# Side-chain changes in a nanobody against a sigma-24 subunit

The target was a bacterial RNA polymerase sigma-24 subunit of the ECF subfamily.

Target sequence: MREEILFLAYKPLLFKYLKMLYIPEIDFEDFKQEGEIALLEVLRRYDSQKGNLSGYVKKALYYRLLRIREKLKGKDLYLEGNNVSYEAFEEEIMIKFIDFSKLSKREKQIIILIFYSRHSEREVAKYLGISRSSVKIYKKRALNKLKN

Starting nanobody, numbered sequentially along the chain: QVQLVESGGGLVQAGGSLRLSCAASGSGYYFSLMGWYRQAPGKQRELVAAITLLGDTKYADSVKGRFTISRGNAKNTVYLQMNSLSVEDTAVYYCAATNRFVPIERVTEESFDYWGQGTQVTVSS

Folding the sequences together gives this model.
Amino acid sequence: MREEILFLAYKPLLFKYLKMLYIPEIDFEDFKQEGEIALLEVLRRYDSQKGNLSGYVKKALYYRLLRIREKLKGKDLYLEGNNVSYEAFEEEIMIKFIDFSKLSKREKQIIILIFYSRHSEREVAKYLGISRSSVKIYKKRALNKLKN
Amino acid sequence: QVQLVESGGGLVQAGGSLRLSCAASGSGYYFSLMGWYRQAPGKQRELVAAITLLGDTKYADSVKGRFTISRGNAKNTVYLQMNSLSVEDTAVYYCAATNRFVPIERVTEESFDYWGQGTQVTVSS
Repeated sequence: MREEILFLAYKPLLFKYLKMLYIPEIDFEDFKQEGEIALLEVLRRYDSQKGNLSGYVKKALYYRLLRIREKLKGKDLYLEGNNVSYEAFEEEIMIKFIDFSKLSKREKQIIILIFYSRHSEREVAKYLGISRSSVKIYKKRALNKLKN
Repeated sequence: QVQLVESGGGLVQAGGSLRLSCAASGSGYYFSLMGWYRQAPGKQRELVAAITLLGDTKYADSVKGRFTISRGNAKNTVYLQMNSLSVEDTAVYYCAATNRFVPIERVTEESFDYWGQGTQVTVSS
């Protein structure tokens, strides 16, 4: 059927997004299963008279996967109560594929504590015994190094 | 909901080795601190080893040089390699975890928010 063919055609996009959005705090197989269901639902809801399929699927699937990730983390209320900033999501995606060899020891520590254990800059500053300004500087340097 | 599941326990002859594993699931983040405790019958539960997300470790004096704690990167998993086992190491071993920042030198039983159900290690002579 058309739905099955479209599912297979968009499965590479689904896996690209799964890899981009995956965090070690969730089970990958659960994330994958929920993601496959979400892709099916997006394809079933597509109205061909209102826009192109590719653009719709890319946007709808991305936001559904984001909600699934937060649900699997146990933070459903966070997504409901706050819009997650697009900048924060881009940082999380980049962290998934980190090459830590580019980072200084302090930069690595800060990236790990902010993004892997999900602590605030204030908490990290107190734990490492440095100023919050220094944490912001190291974080910015680290993220700049990882973009290239 | 966070779950910690231990594995690798069992019966071993004195002088032998075991490797314990603990897999944490349901947190959505890496725990900043994970560790192993043990409790022998009639004794208080005691720290065996702890490890931070940054790799700092602490060991009980009774296991230094024989036991090694390590941490998996891909999943909230901690390991305890136990070598040169003696009857004195017989106990139920518990995995523990918290995301509170605790300096490794100040780790106490109260530092941990989550506990596994334990795995039995029995060392026969």

Every structure and effect described here came from a computed prediction of the interface, not from measurement.

## Round 1: Y29Q

The CDR1 change Y29Q was predicted to bind more weakly than the start. Y29 had rested against target S117 and R118, whereas the glutamine variant could not be placed reliably. The broad aromatic ring probably supplied packing that a flexible amide could not, and Y29 stayed.

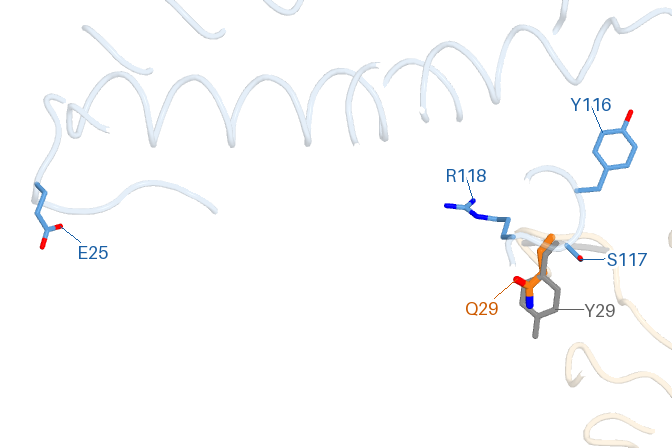
Y29Q beside target Y116, S117 and R118, with the old side chain gray, the new one orange and target residues blue. These views use one predicted model apiece and draw its polar contacts as dashes; some don't hold up in repeat predictions, and the text doesn't count them.

## Round 2: L53I

L53I, in CDR2, was computed to be favorable and gave the new working design. Leucine had touched target I112 and S117; isoleucine touched only I112, and the nanobody shifted. Branching nearer the backbone may have suited this nonpolar spot, although the contacts alone did not explain the gain.

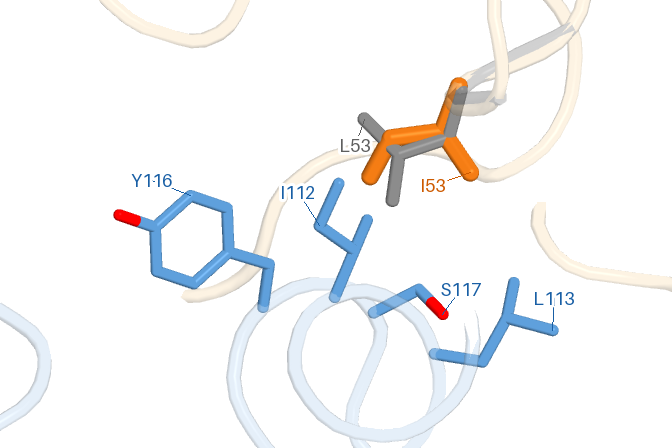
L53I near target I112 and S117, with the old binder laid onto the new pose.

## Round 3: L54F

The calculation disfavored L54F, also in CDR2. Leucine had nestled against Q109, I112 and L113 on a target helix, but phenylalanine left the binding arrangement uncertain. A rigid ring was perhaps too bulky here, and leucine was retained.

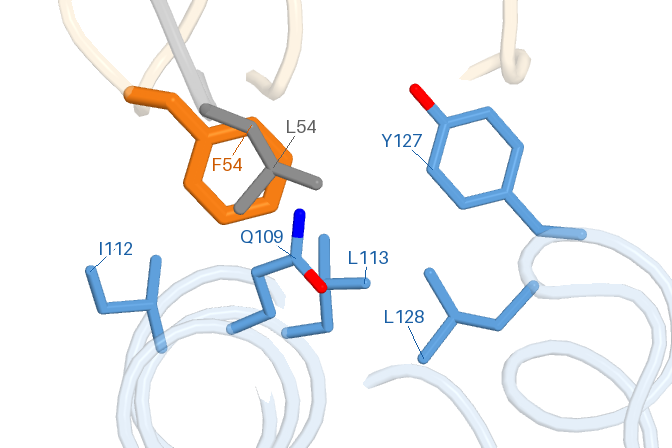
L54F beside target Q109, I112 and L113.

## Round 4: G28L and V102Y

Together, G28L in CDR1 and V102Y in CDR3 underperformed the working design in silico and were dropped. The nanobody moved, and L28 grazed target E87 and E90 where glycine had lacked a steady partner. Y102 lost valine's faint contact with target Y127. Neither change could be blamed separately.

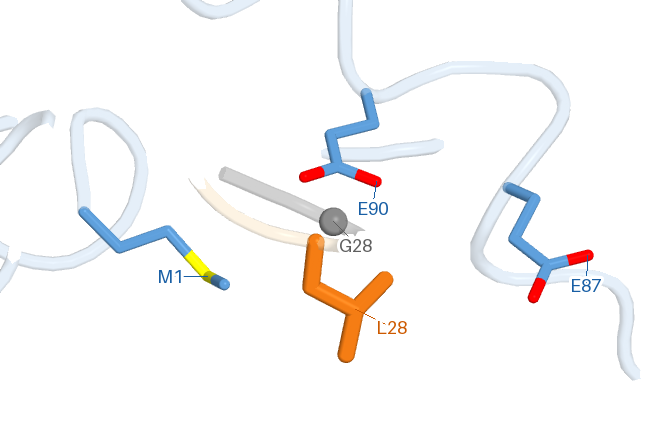
G28L near target E87 and E90, with the old binder laid onto the new pose.

## Round 5: P103K

With P103K in CDR3, the nanobody was predicted to bind more tightly, and the change was kept. Proline had only brushed target Y127. Lysine lay against that residue and hydrogen-bonded to its backbone, suggesting that a long chain carrying a hydrogen-bond donor made better use of the site.

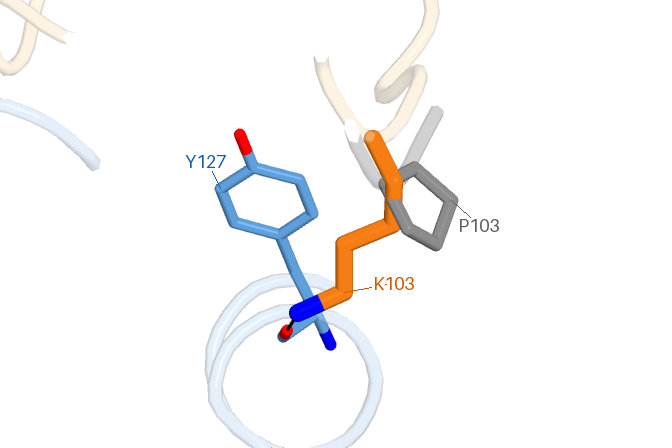
P103K beside target Y127.

## Round 6: F101M

F101M, in CDR3, was favored by the calculation and joined the working design. Methionine kept phenylalanine's contacts with target L113, H119, E123 and Y127 but lost V124. Hydrogen bonds also appeared between the binder's Y30 backbone and target S117, and between binder S32 and target H119. The slimmer side chain may have let CDR1 settle closer.

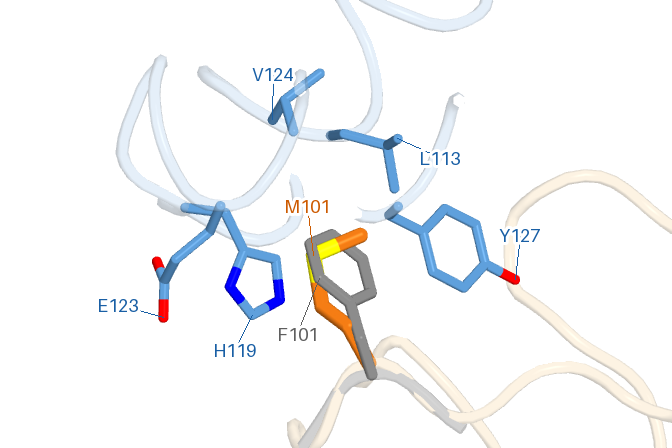
F101M among target L113, H119, E123, V124 and Y127, with the old binder laid onto the new pose.

## Round 7: S32K

S32K made the nanobody less likely to bind, by the model, and was discarded. This CDR1 serine had hydrogen-bonded to target S117 and H119; lysine instead reached target L113 and Y127, hydrogen-bonding to the latter. Binder N99 gained a bond to target H119, but the Y30 backbone lost its bond to target S117, and M101 lost target E123. The longer chain seemed to unsettle its neighbors.

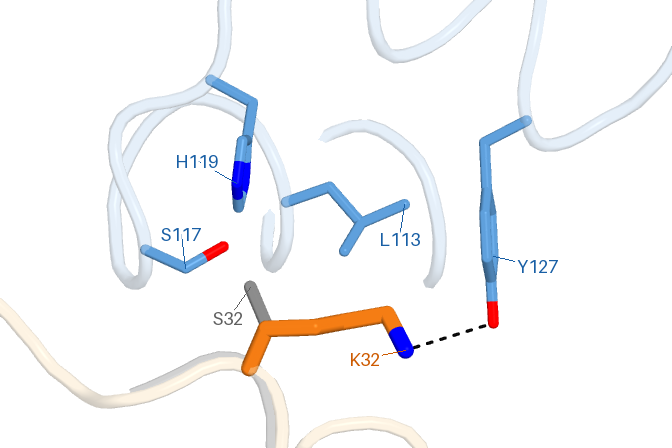
S32K among target L113, S117, H119 and Y127.

## Round 8: Y30M and I53W

The pair Y30M and I53W was computed to be strongly unfavorable, and neither was kept. M30 preserved the contacts with target Y116 and S117 but lost tyrosine's hydrogen bond to target K96. W53 touched target I112 and Y116, as isoleucine by then did, and binder N99 gained a bond to target H119. Either the missing bond or tryptophan's bulk could have contributed.

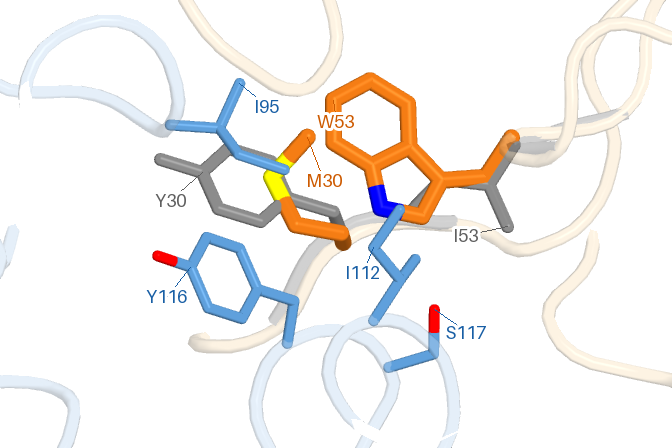
Y30M and I53W near target I112, Y116 and S117, with the old binder laid onto the new pose.

## Round 9: N99D

The CDR3 variant N99D was predicted to bind far more weakly, so N99 remained. Aspartate kept the backbone hydrogen bond to target H119 but lost asparagine's bond to the target S117 backbone. The nanobody shifted, and its Y30 backbone also let go of S117. Aspartate's side chain lacks the amide's hydrogen-bond donor, a likely cause.

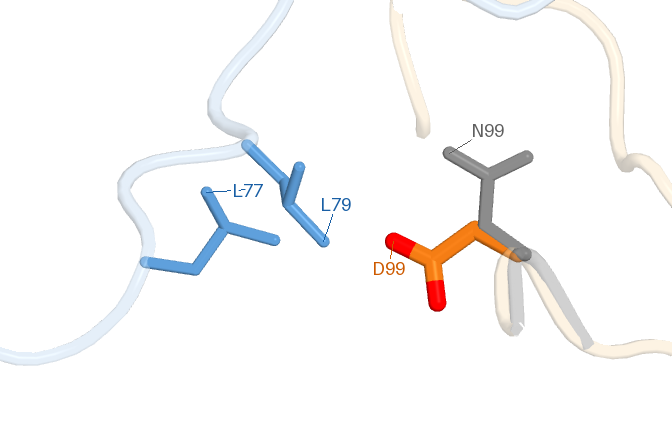
N99D with target L77 and L79, the old binder laid onto the new pose.

## Round 10: Y30V and M101L

Y30V and M101L jointly outperformed the working design in silico, and both were carried forward. V30 retained the packing and backbone-to-backbone hydrogen bond with target Y116, giving up bonds to target K96 and S117. L101 held target H119, E123 and Y127 but not L113.

Elsewhere, framework residue A74 met target Y116 and the binder's V102 backbone bonded to target Y127, while S32 lost its bond to target H119. Compact nonpolar side chains may have improved the overall seating, but neither change was tested alone.

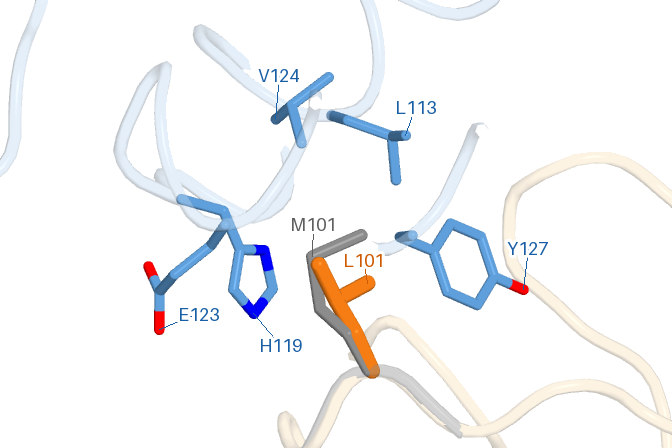
M101L among target L113, H119, E123 and Y127, with the old binder laid onto the new pose.

## Round 11: S32N

S32N was disfavored by the calculation and set aside. Serine now only skimmed target S117 and H119, and asparagine added equally faint contacts with target L113 and Y127. Binder N99 gained a hydrogen bond to target H119, but V102 lost its bond to target Y127. Even modest enlargement appeared to disturb CDR3.

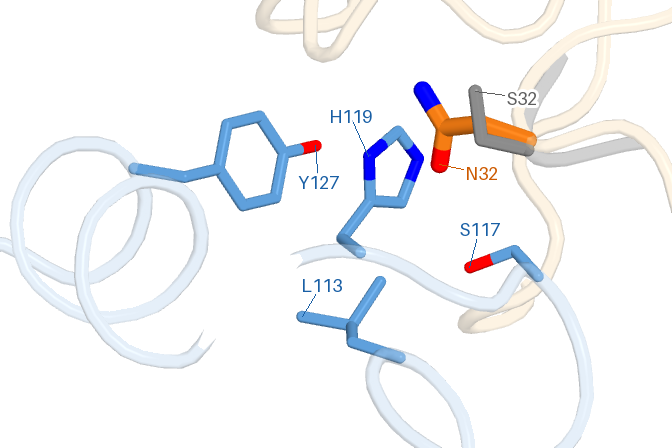
S32N among target L113, S117, H119 and Y127.

## Round 12: V30Y and L54N

Combining V30Y with L54N made binding much less likely, by the model, and the working design stood. Y30 kept valine's contacts with target Y116, although binder A74 lost its own. N54 retained target Q109 but lost I112 and L113. A polar amide plausibly suited that nonpolar patch poorly, though the two effects were not separated.

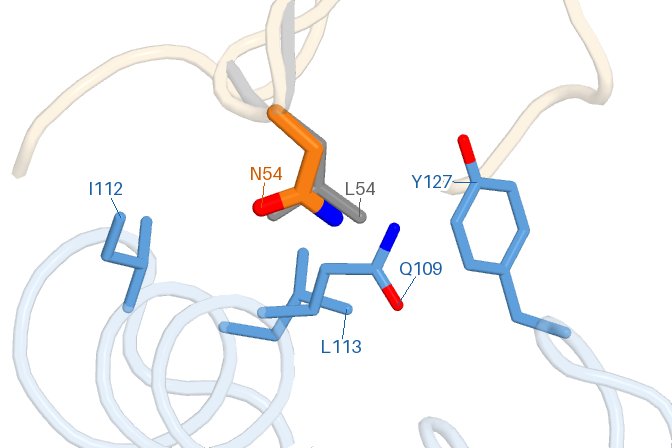
L54N near target Q109, I112 and L113, with the old binder laid onto the new pose.

## Round 13: N99Y

N99Y underperformed by a wide margin in silico and was rejected. As with aspartate, the backbone bond to target H119 survived, the bond to the target S117 backbone vanished, and the nanobody moved. Binder V102 also lost its bond to target Y127. Both replacements pointed to a need for asparagine's short, donating amide.

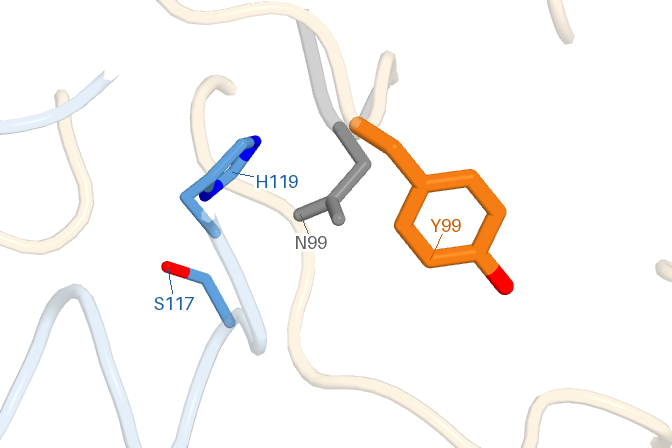
N99Y beside target S117 and H119.

## Round 14: L54Y

The calculation strongly disfavored L54Y, and leucine stayed. Tyrosine kept the contacts with target Q109, I112 and L113 and even added a hydrogen bond to the Q109 backbone, but binder V102 lost its bond to target Y127. Accommodating a ring may have strained the fit, although the contacts did not account for so large a penalty.

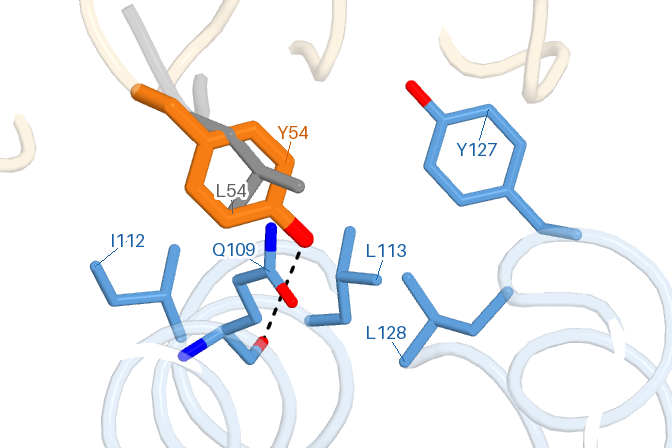
L54Y near target Q109, I112, L113 and Y127.

## Round 15: L54V

The L54V variant was predicted to bind more weakly and was not adopted. Valine touched target Q109 and L113 but, unlike leucine, missed I112. The binder gained hydrogen bonds from its V30 backbone to target S117 and from N73 to target K108, while losing that from V102 to target Y127. Valine was probably too short to cover the patch.

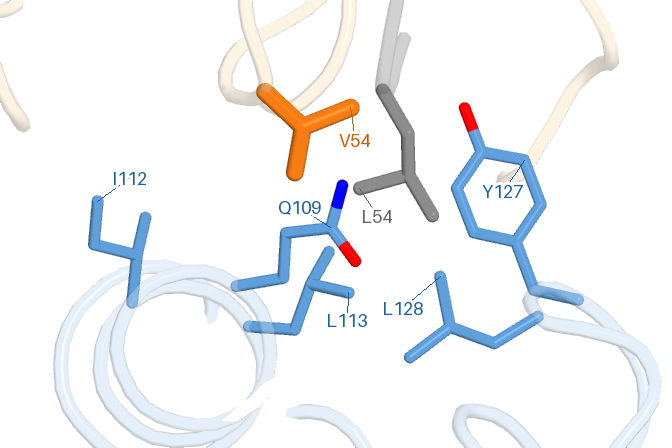
L54V beside target Q109, I112 and L113.

## Round 16: S32R

S32R was computed to be highly unfavorable, leaving the working design unchanged. Serine had lightly touched target S117 and H119, whereas arginine yielded no dependable model of the complex. Alongside lysine and asparagine, this suggested that the position had little room to spare.

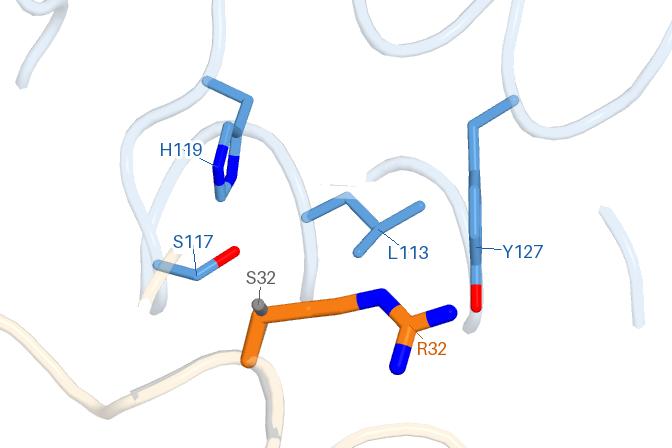
S32R near target L113, S117, H119 and Y127, with the variant laid onto the earlier design's pose.

## The design with Y30V, L53I, F101L and P103K

The best design, reached in round 10, was predicted to bind far more tightly than the start, with a confidently modelled interface.

Final sequence: QVQLVESGGGLVQAGGSLRLSCAASGSGYVFSLMGWYRQAPGKQRELVAAITILGDTKYADSVKGRFTISRGNAKNTVYLQMNSLSVEDTAVYYCAATNRLVKIERVTEESFDYWGQGTQVTVSS

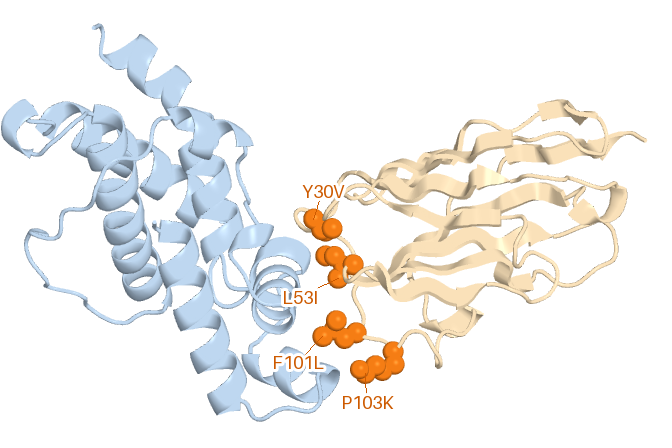
The final complex, with the target pale blue, the binder pale orange and side chains that differ from the start as orange spheres.

## What the target wanted from a binder

The predictions favored medium-sized aliphatic side chains against the target's helices: binder I53 on target I112, L54 across target Q109, I112 and L113, and L101 against target H119, E123 and Y127. At binder position 101, methionine was favored over phenylalanine, while leucine was assessed only together with V30.

Hydrogen bonds involving backbone atoms complemented this packing. The calculation preferred asparagine at binder position 99, donating to the target S117 backbone, and lysine at 103, reaching the target Y127 backbone. Binder position 30 paired its backbone with target Y116 whichever side chain was tried, while position 29 fared better with tyrosine than glutamine.

The predictions argued against enlarging binder S32, replacing N99, or putting an aromatic, shorter or possibly polar residue at position 54. Extra contacts were no guarantee of improvement, since several disfavored variants gained a hydrogen bond while losing interactions elsewhere.